The antibody covered a patch made of an acidic stretch near the target's N-terminus, a largely nonpolar helix face and a polar loop toward the C-terminus. The target was a DUF3253 domain-containing protein from Hyphomicrobiales.

Target sequence: MSENENDIEEVSDAPDPDLHQKIMQLARERGASKSLCPSEVARAIGGKDEKVWRQHMKPIRAQAVAMALAGEIEIRRKGKPVDPQDFKGVYRITLPSSNS

Starting antibody Fv: VH: QVQLVQSGAEVKKPGSSVKVSCKASGGNFIKYVLGWVRQAPGQGLEWVGSVFLYFGVANYARKFQGRVTITADKSSNIAYMELTSLRFEDTAVYYCARIRFKLKLGDDTTVDLFIDVWGQGTTVTVSS VL: QSALTQPPSASGSPGQSVTISCTGTYNDGEKIKGVSWYQQHAGKVPKLMIFENNKRPSGVPDRFSGSKSGNTASLTVSGLQAEDEADYYCSSYAYKLREHVFGGGTKLTVL

Nothing was measured in a lab: every structure and every effect was computed. Numbering runs sequentially along each chain, and residues marked heavy or light belong to the antibody. Each mutant was compared with the parent sequence, meaning the best design up to that point.

## Mutant 1

With heavy T109W and light Y93K, predicted affinity fell sharply. In CDR-H3, heavy T109 had hydrogen-bonded to target R61 and paired backbones with F87, while light Y93 in CDR-L3 had rested against target L69 and Q85. The mutant could not be placed reliably, so neither change could be singled out.

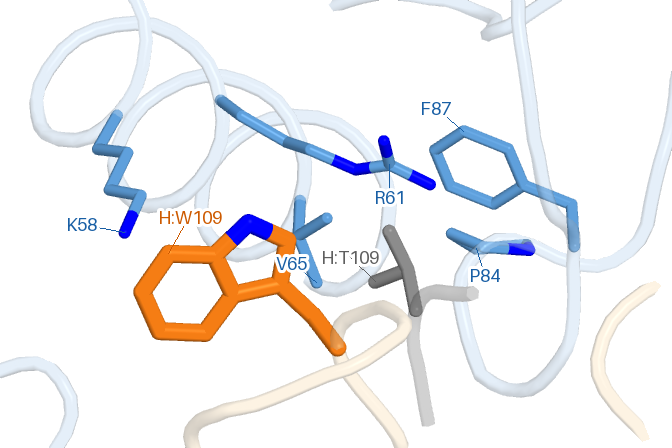
Heavy T109W near target R61 and F87, with the old side chain gray, the new one orange and target residues blue. These views use one predicted model apiece and draw its polar contacts as dashes; a bond that most other predictions lack is treated as absent in the text.

## Mutant 2

Heavy R98K, heavy L105A and light F51L weakened predicted binding. Heavy L105 had lain against target R61 and A62, with backbone hydrogen bonds to K58 and R61. Alanine only grazed target E9, suggesting that the longer side chain helped seat CDR-H3. Heavy position 98 had little contact to lose, and light L51, in the framework, reached target I8.

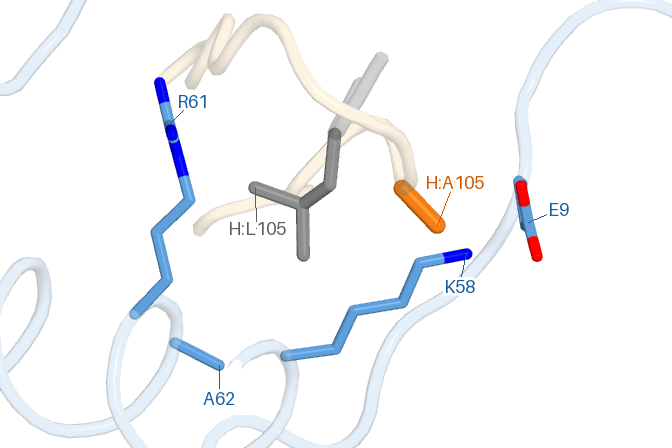
Heavy L105A with target E9, K58, R61 and A62.

## Mutant 3

Predicted binding was improved by heavy F52Y and Y54V in CDR-H2, and both entered the parent sequence. Heavy Y52 kept phenylalanine's contacts with target L69 and A70. Heavy V54 gave up a hydrogen bond to the target D16 backbone and only brushed P15. These contacts did not explain the gain.

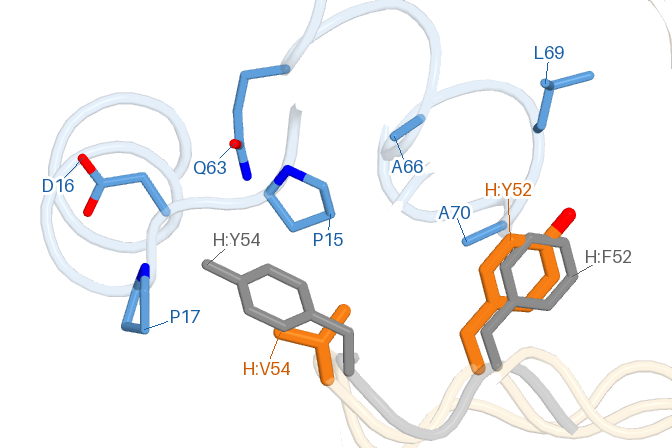
Heavy F52Y and Y54V with target P15, D16, L69 and A70.

## Mutant 4

Heavy V54I, R100L and T109F were computed to be unfavorable. Heavy I54 reached target P15 and P17, but heavy L100, now against target I8, could not keep arginine's salt bridge to E10. Heavy F109 leaned on target R61 and V65 without threonine's hydrogen bonds to R61 and F87. The lost polar contacts may have outweighed the new nonpolar ones.

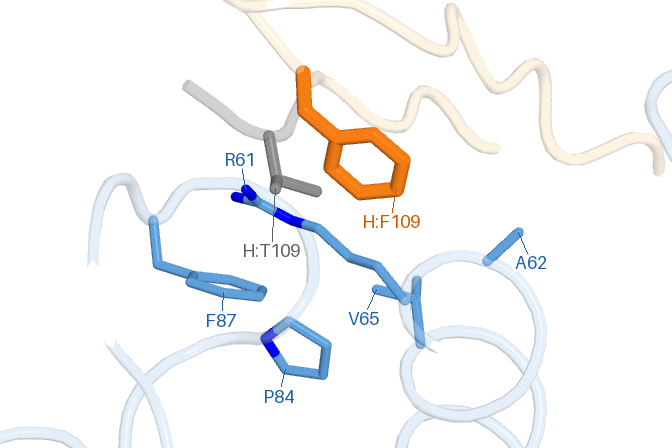
Heavy T109F with target R61, V65 and F87.

## Mutant 5

Predicted affinity rose with heavy F101L and V111A, and the pair was carried forward. Heavy F101 had touched target V11 and L69, whereas leucine settled on A66 and L69. Heavy A111 kept its backbone pairing with target Q85 but shed valine's packing there. Smaller side chains may have let CDR-H3 fit better, even though heavy R100 lost its salt bridge to target E10.

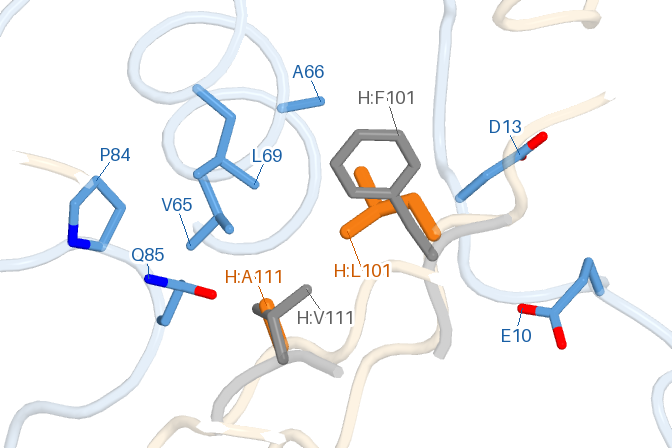
Heavy F101L and V111A with target A66, L69 and Q85.

## Mutant 6

Heavy F55Y, heavy L103I and light N53S gave stronger predicted binding, and all three joined the parent sequence. Heavy Y55 retained the ring's contacts with target H20, A66, M67, A70 and E72 and added a hydrogen bond to Q63, as its hydroxyl allows. Heavy I103 stayed on target A62 and V65 and now paired backbones with V11.

Nearby, heavy L101 paired backbones with target D13, heavy R100 formed a salt bridge to D13, and heavy K102 hydrogen-bonded to target S12. This strand-like grip plausibly contributed, although heavy L105 lost its bonds to target K58 and R61. Light position 53 made no lasting contact before or after.

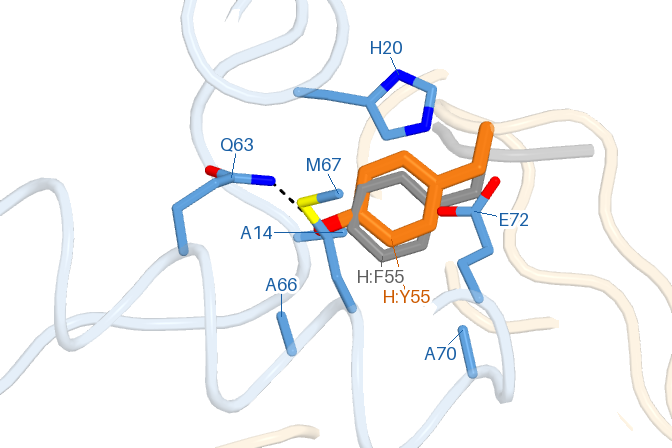
Heavy F55Y with target H20, Q63, A66, M67, A70 and E72.

## Mutant 7

Heavy L101F and A111V reduced predicted binding. Heavy V111 packed against target Q85 again, but heavy F101 lost leucine's contact with target L69 and its backbone pairing with D13. Because this mutant reversed mutant 5, it supported the smaller pair without separating their effects.

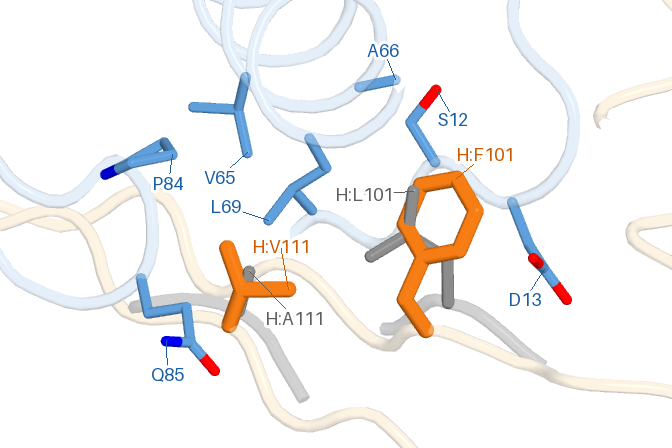
Heavy L101F and A111V with target D13, A66, L69 and Q85.

## Mutant 8

Under heavy Y52F and Y55R, predicted affinity fell. Heavy F52 still covered target L69 and A70 and also touched D13. Heavy R55 hydrogen-bonded to target H20 but abandoned A66, M67 and A70, and brought positive charge near target R28. The antibody shifted, losing bonds to target S12 and D13. A charged side chain seemed a poor substitute for a ring on this nonpolar surface.

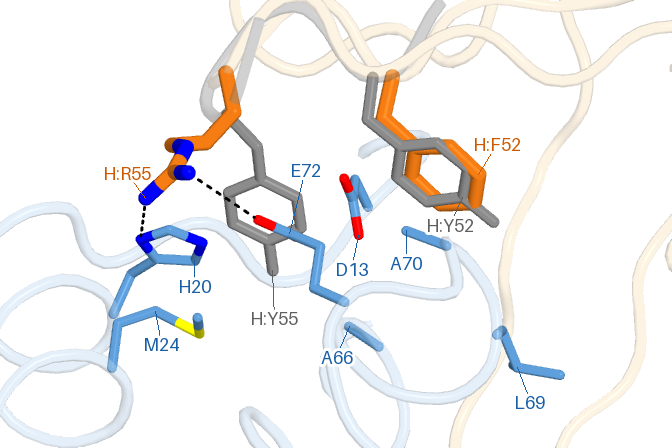
Heavy Y55R and Y52F with target D13, H20, L69 and A70.

## Mutant 9

Predicted binding was much weaker with heavy Y55N and G106Y. Heavy N55 hydrogen-bonded to target H20 and E72 but no longer covered A66, M67 and A70. Heavy Y106 bonded to target E10, where glycine had only grazed I8. New hydrogen bonds apparently could not replace the ring's packing, though losing glycine's flexibility may also have mattered.

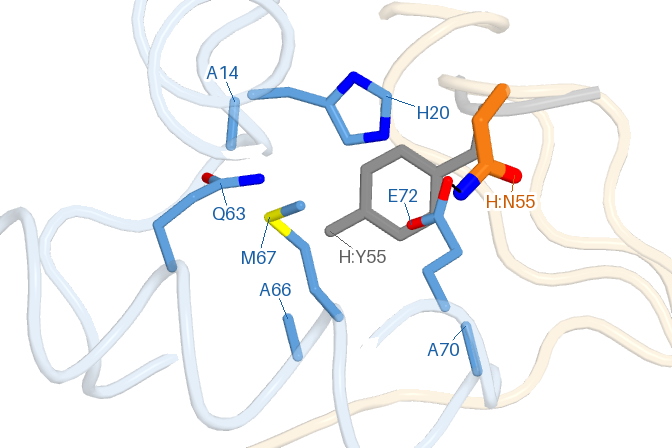
Heavy Y55N with target H20, A66, M67, A70 and E72.

## Mutant 10

Heavy N59H and I99L lowered predicted affinity. In CDR-H2, heavy H59 preserved the hydrogen bond to the target A70 backbone and added packing there, while heavy position 99 lost a faint contact with target D13. The likelier cost was indirect, since CDR-H3 lost its backbone pairing with target V11 and D13.

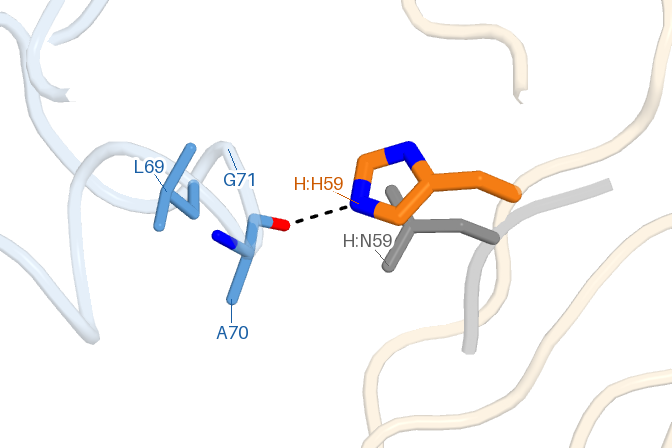
Heavy N59H with target L69, A70 and G71.

## Mutant 11

The combination of heavy Y52S, heavy D107E and light Y95F was computed to be unfavorable. Heavy S52 lost hold of target L69 and A70, and neighboring heavy Y55 came off A66, M67 and A70, hinting that the rings supported each other. Heavy position 107 remained at the fringe, near target K88. Light F95 kept target D83 and P84 and added L69.

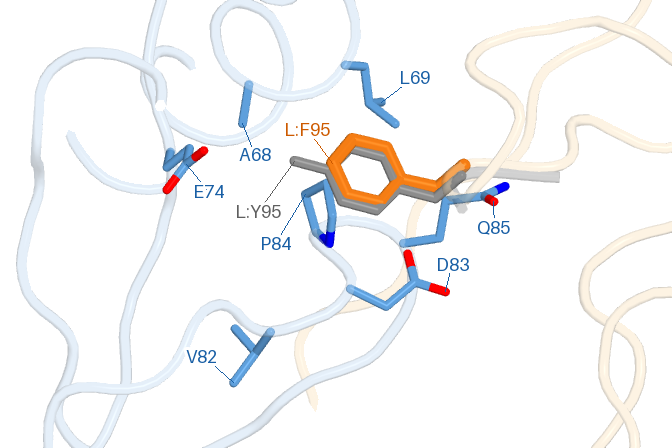
Light Y95F with target L69, D83 and P84.

## Mutant 12

Heavy A111L with light Y95F greatly reduced predicted binding. Heavy L111 pressed against target L69 and Q85 but lost alanine's backbone pairing with Q85. Light F95 moved from target D83 and P84 to L69 and Q85 as the antibody repositioned. Light F95 had stayed in place in mutant 11, so crowding by the leucine was a plausible cause.

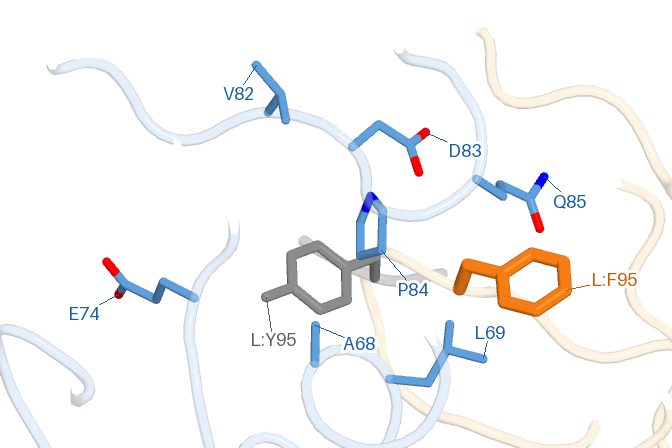
Light Y95F with target L69, D83, P84 and Q85.

## Mutant 13

Predicted affinity fell steeply with heavy T109V and light Y93M. Valine matches threonine in size but lacks its hydroxyl, and heavy V109 kept the backbone pairing with target F87 while losing the hydrogen bond to R61. Light M93 still touched target Q85 but lost its backbone bond there and its contact with L69. The antibody moved, and either change could have been responsible.

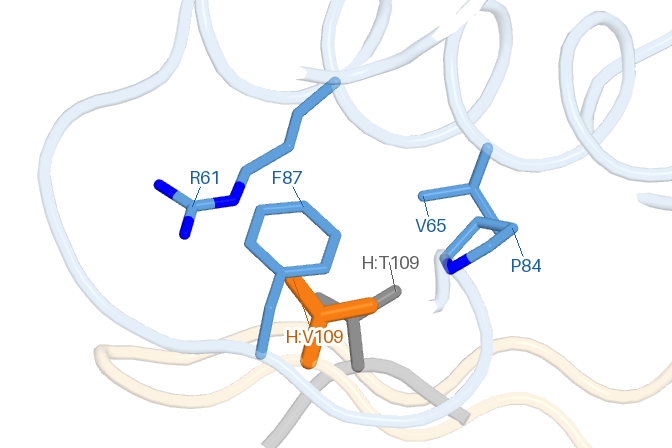
Heavy T109V with target R61 and F87.

## Mutant 14

Heavy L101F and I103L left predicted binding weaker. Both residues kept their backbone pairing and gained packing, heavy F101 on target V65 and heavy L103 on target V11. Elsewhere, heavy Y52 lost target L69 and heavy K102 lost its bond to target S12. The extra bulk may have disturbed these neighbors, but the contacts gave no clear answer.

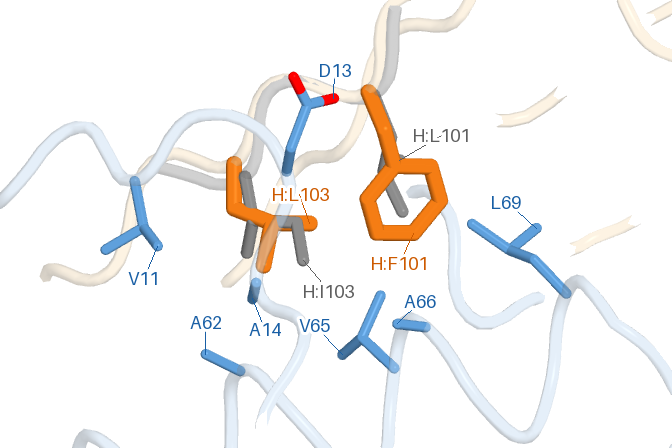
Heavy L101F and I103L with target V11, D13, V65 and L69.

## Mutant 15

With heavy K31E, Y52P and L101F, predicted binding was reduced. Heavy E31 in CDR-H1 met target P15, where lysine had skimmed D13. Heavy P52 left target L69 and A70 for E72, and heavy F101 lay on that vacated surface, giving up its bonds to target D13. The antibody sat differently, perhaps because proline could not fill the ring's place.

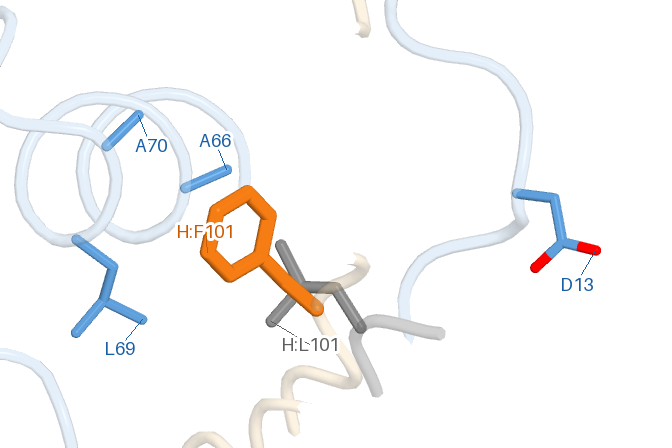
Heavy L101F with target D13, A66, L69 and A70.

## Mutant 16

Heavy Y52W, T110H and L113V brought predicted affinity down. Heavy W52 spread from target L69 and A70 onto A66, which heavy Y55 lost, suggesting competition for space. Heavy H110 turned a marginal contact into a hydrogen bond with target D86, while the shorter heavy V113 scarcely reached target L69, which leucine had covered.

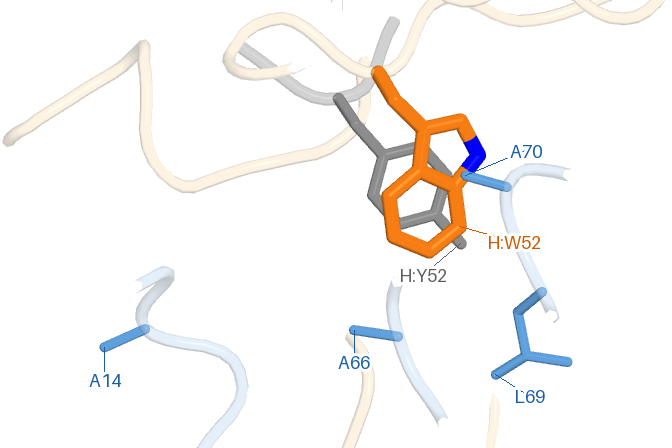
Heavy Y52W with target A66, L69 and A70.

## Mutant 17

Heavy Y52I, I103N and D108Q were unfavorable in the computation. Heavy I52 left target L69 and A70 for P15. Polar heavy N103 turned toward target D13, surrendering isoleucine's packing on A62 and V65 and its pairing with V11. Heavy Q108 replaced a likely repulsion from target D86 with a hydrogen bond but lost the salt bridge to K88. Uncovering the helix was a likely cost.

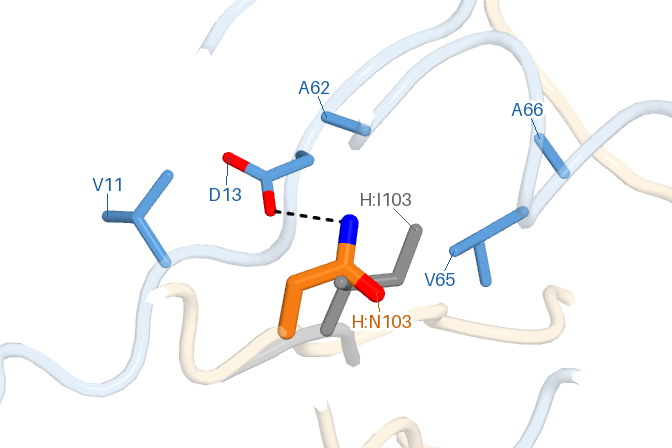
Heavy I103N with target V11, D13, A62 and V65.

## The resulting design

The best design was mutant 6, carrying heavy F52Y, Y54V, F55Y, F101L, L103I and V111A with light N53S. Its interface was modelled with confidence, and its predicted binding was far stronger than that of the starting antibody.

Final sequence: VH: QVQLVQSGAEVKKPGSSVKVSCKASGGNFIKYVLGWVRQAPGQGLEWVGSVYLVYGVANYARKFQGRVTITADKSSNIAYMELTSLRFEDTAVYYCARIRLKIKLGDDTTADLFIDVWGQGTTVTVSS VL: QSALTQPPSASGSPGQSVTISCTGTYNDGEKIKGVSWYQQHAGKVPKLMIFESNKRPSGVPDRFSGSKSGNTASLTVSGLQAEDEADYYCSSYAYKLREHVFGGGTKLTVL

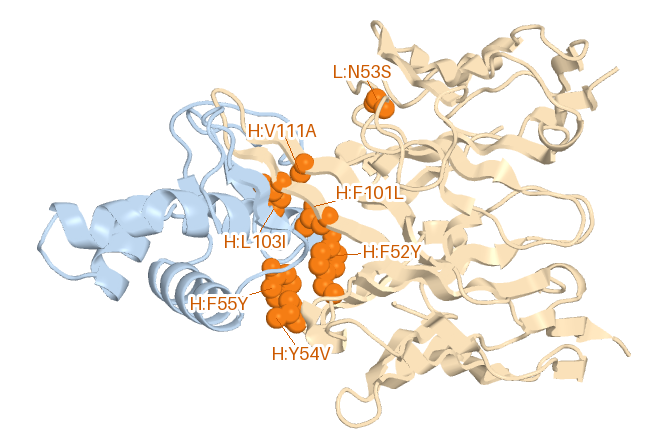
The final complex, with the target pale blue, the antibody pale orange and side chains that differ from the start as orange spheres.

Most changes were only tested in groups, so the preferences at single positions remained inferences. On the target helix from A62 to A70, the predictions favored close nonpolar coverage: tyrosines at heavy 52 and 55, the latter also bonding to target Q63, and aliphatic side chains at heavy 101, 103 and 113. Along the acidic stretch, they favored CDR-H3 backbone pairing with target E9, V11 and D13, supported by positively charged heavy R100 and with heavy L105 resting on target K58 and R61.

At the target loop from D83 to K88, they favored a small alanine at heavy 111 for backbone pairing with Q85, a threonine at heavy 109 linking R61 and F87, and tyrosines at light 93 and 95.

The predictions argued against removing the rings at heavy 52 or 55, adding bulk at heavy 101 or 111, and replacing heavy T109. They also disfavored gaining a local contact at the expense of helix coverage or backbone pairing.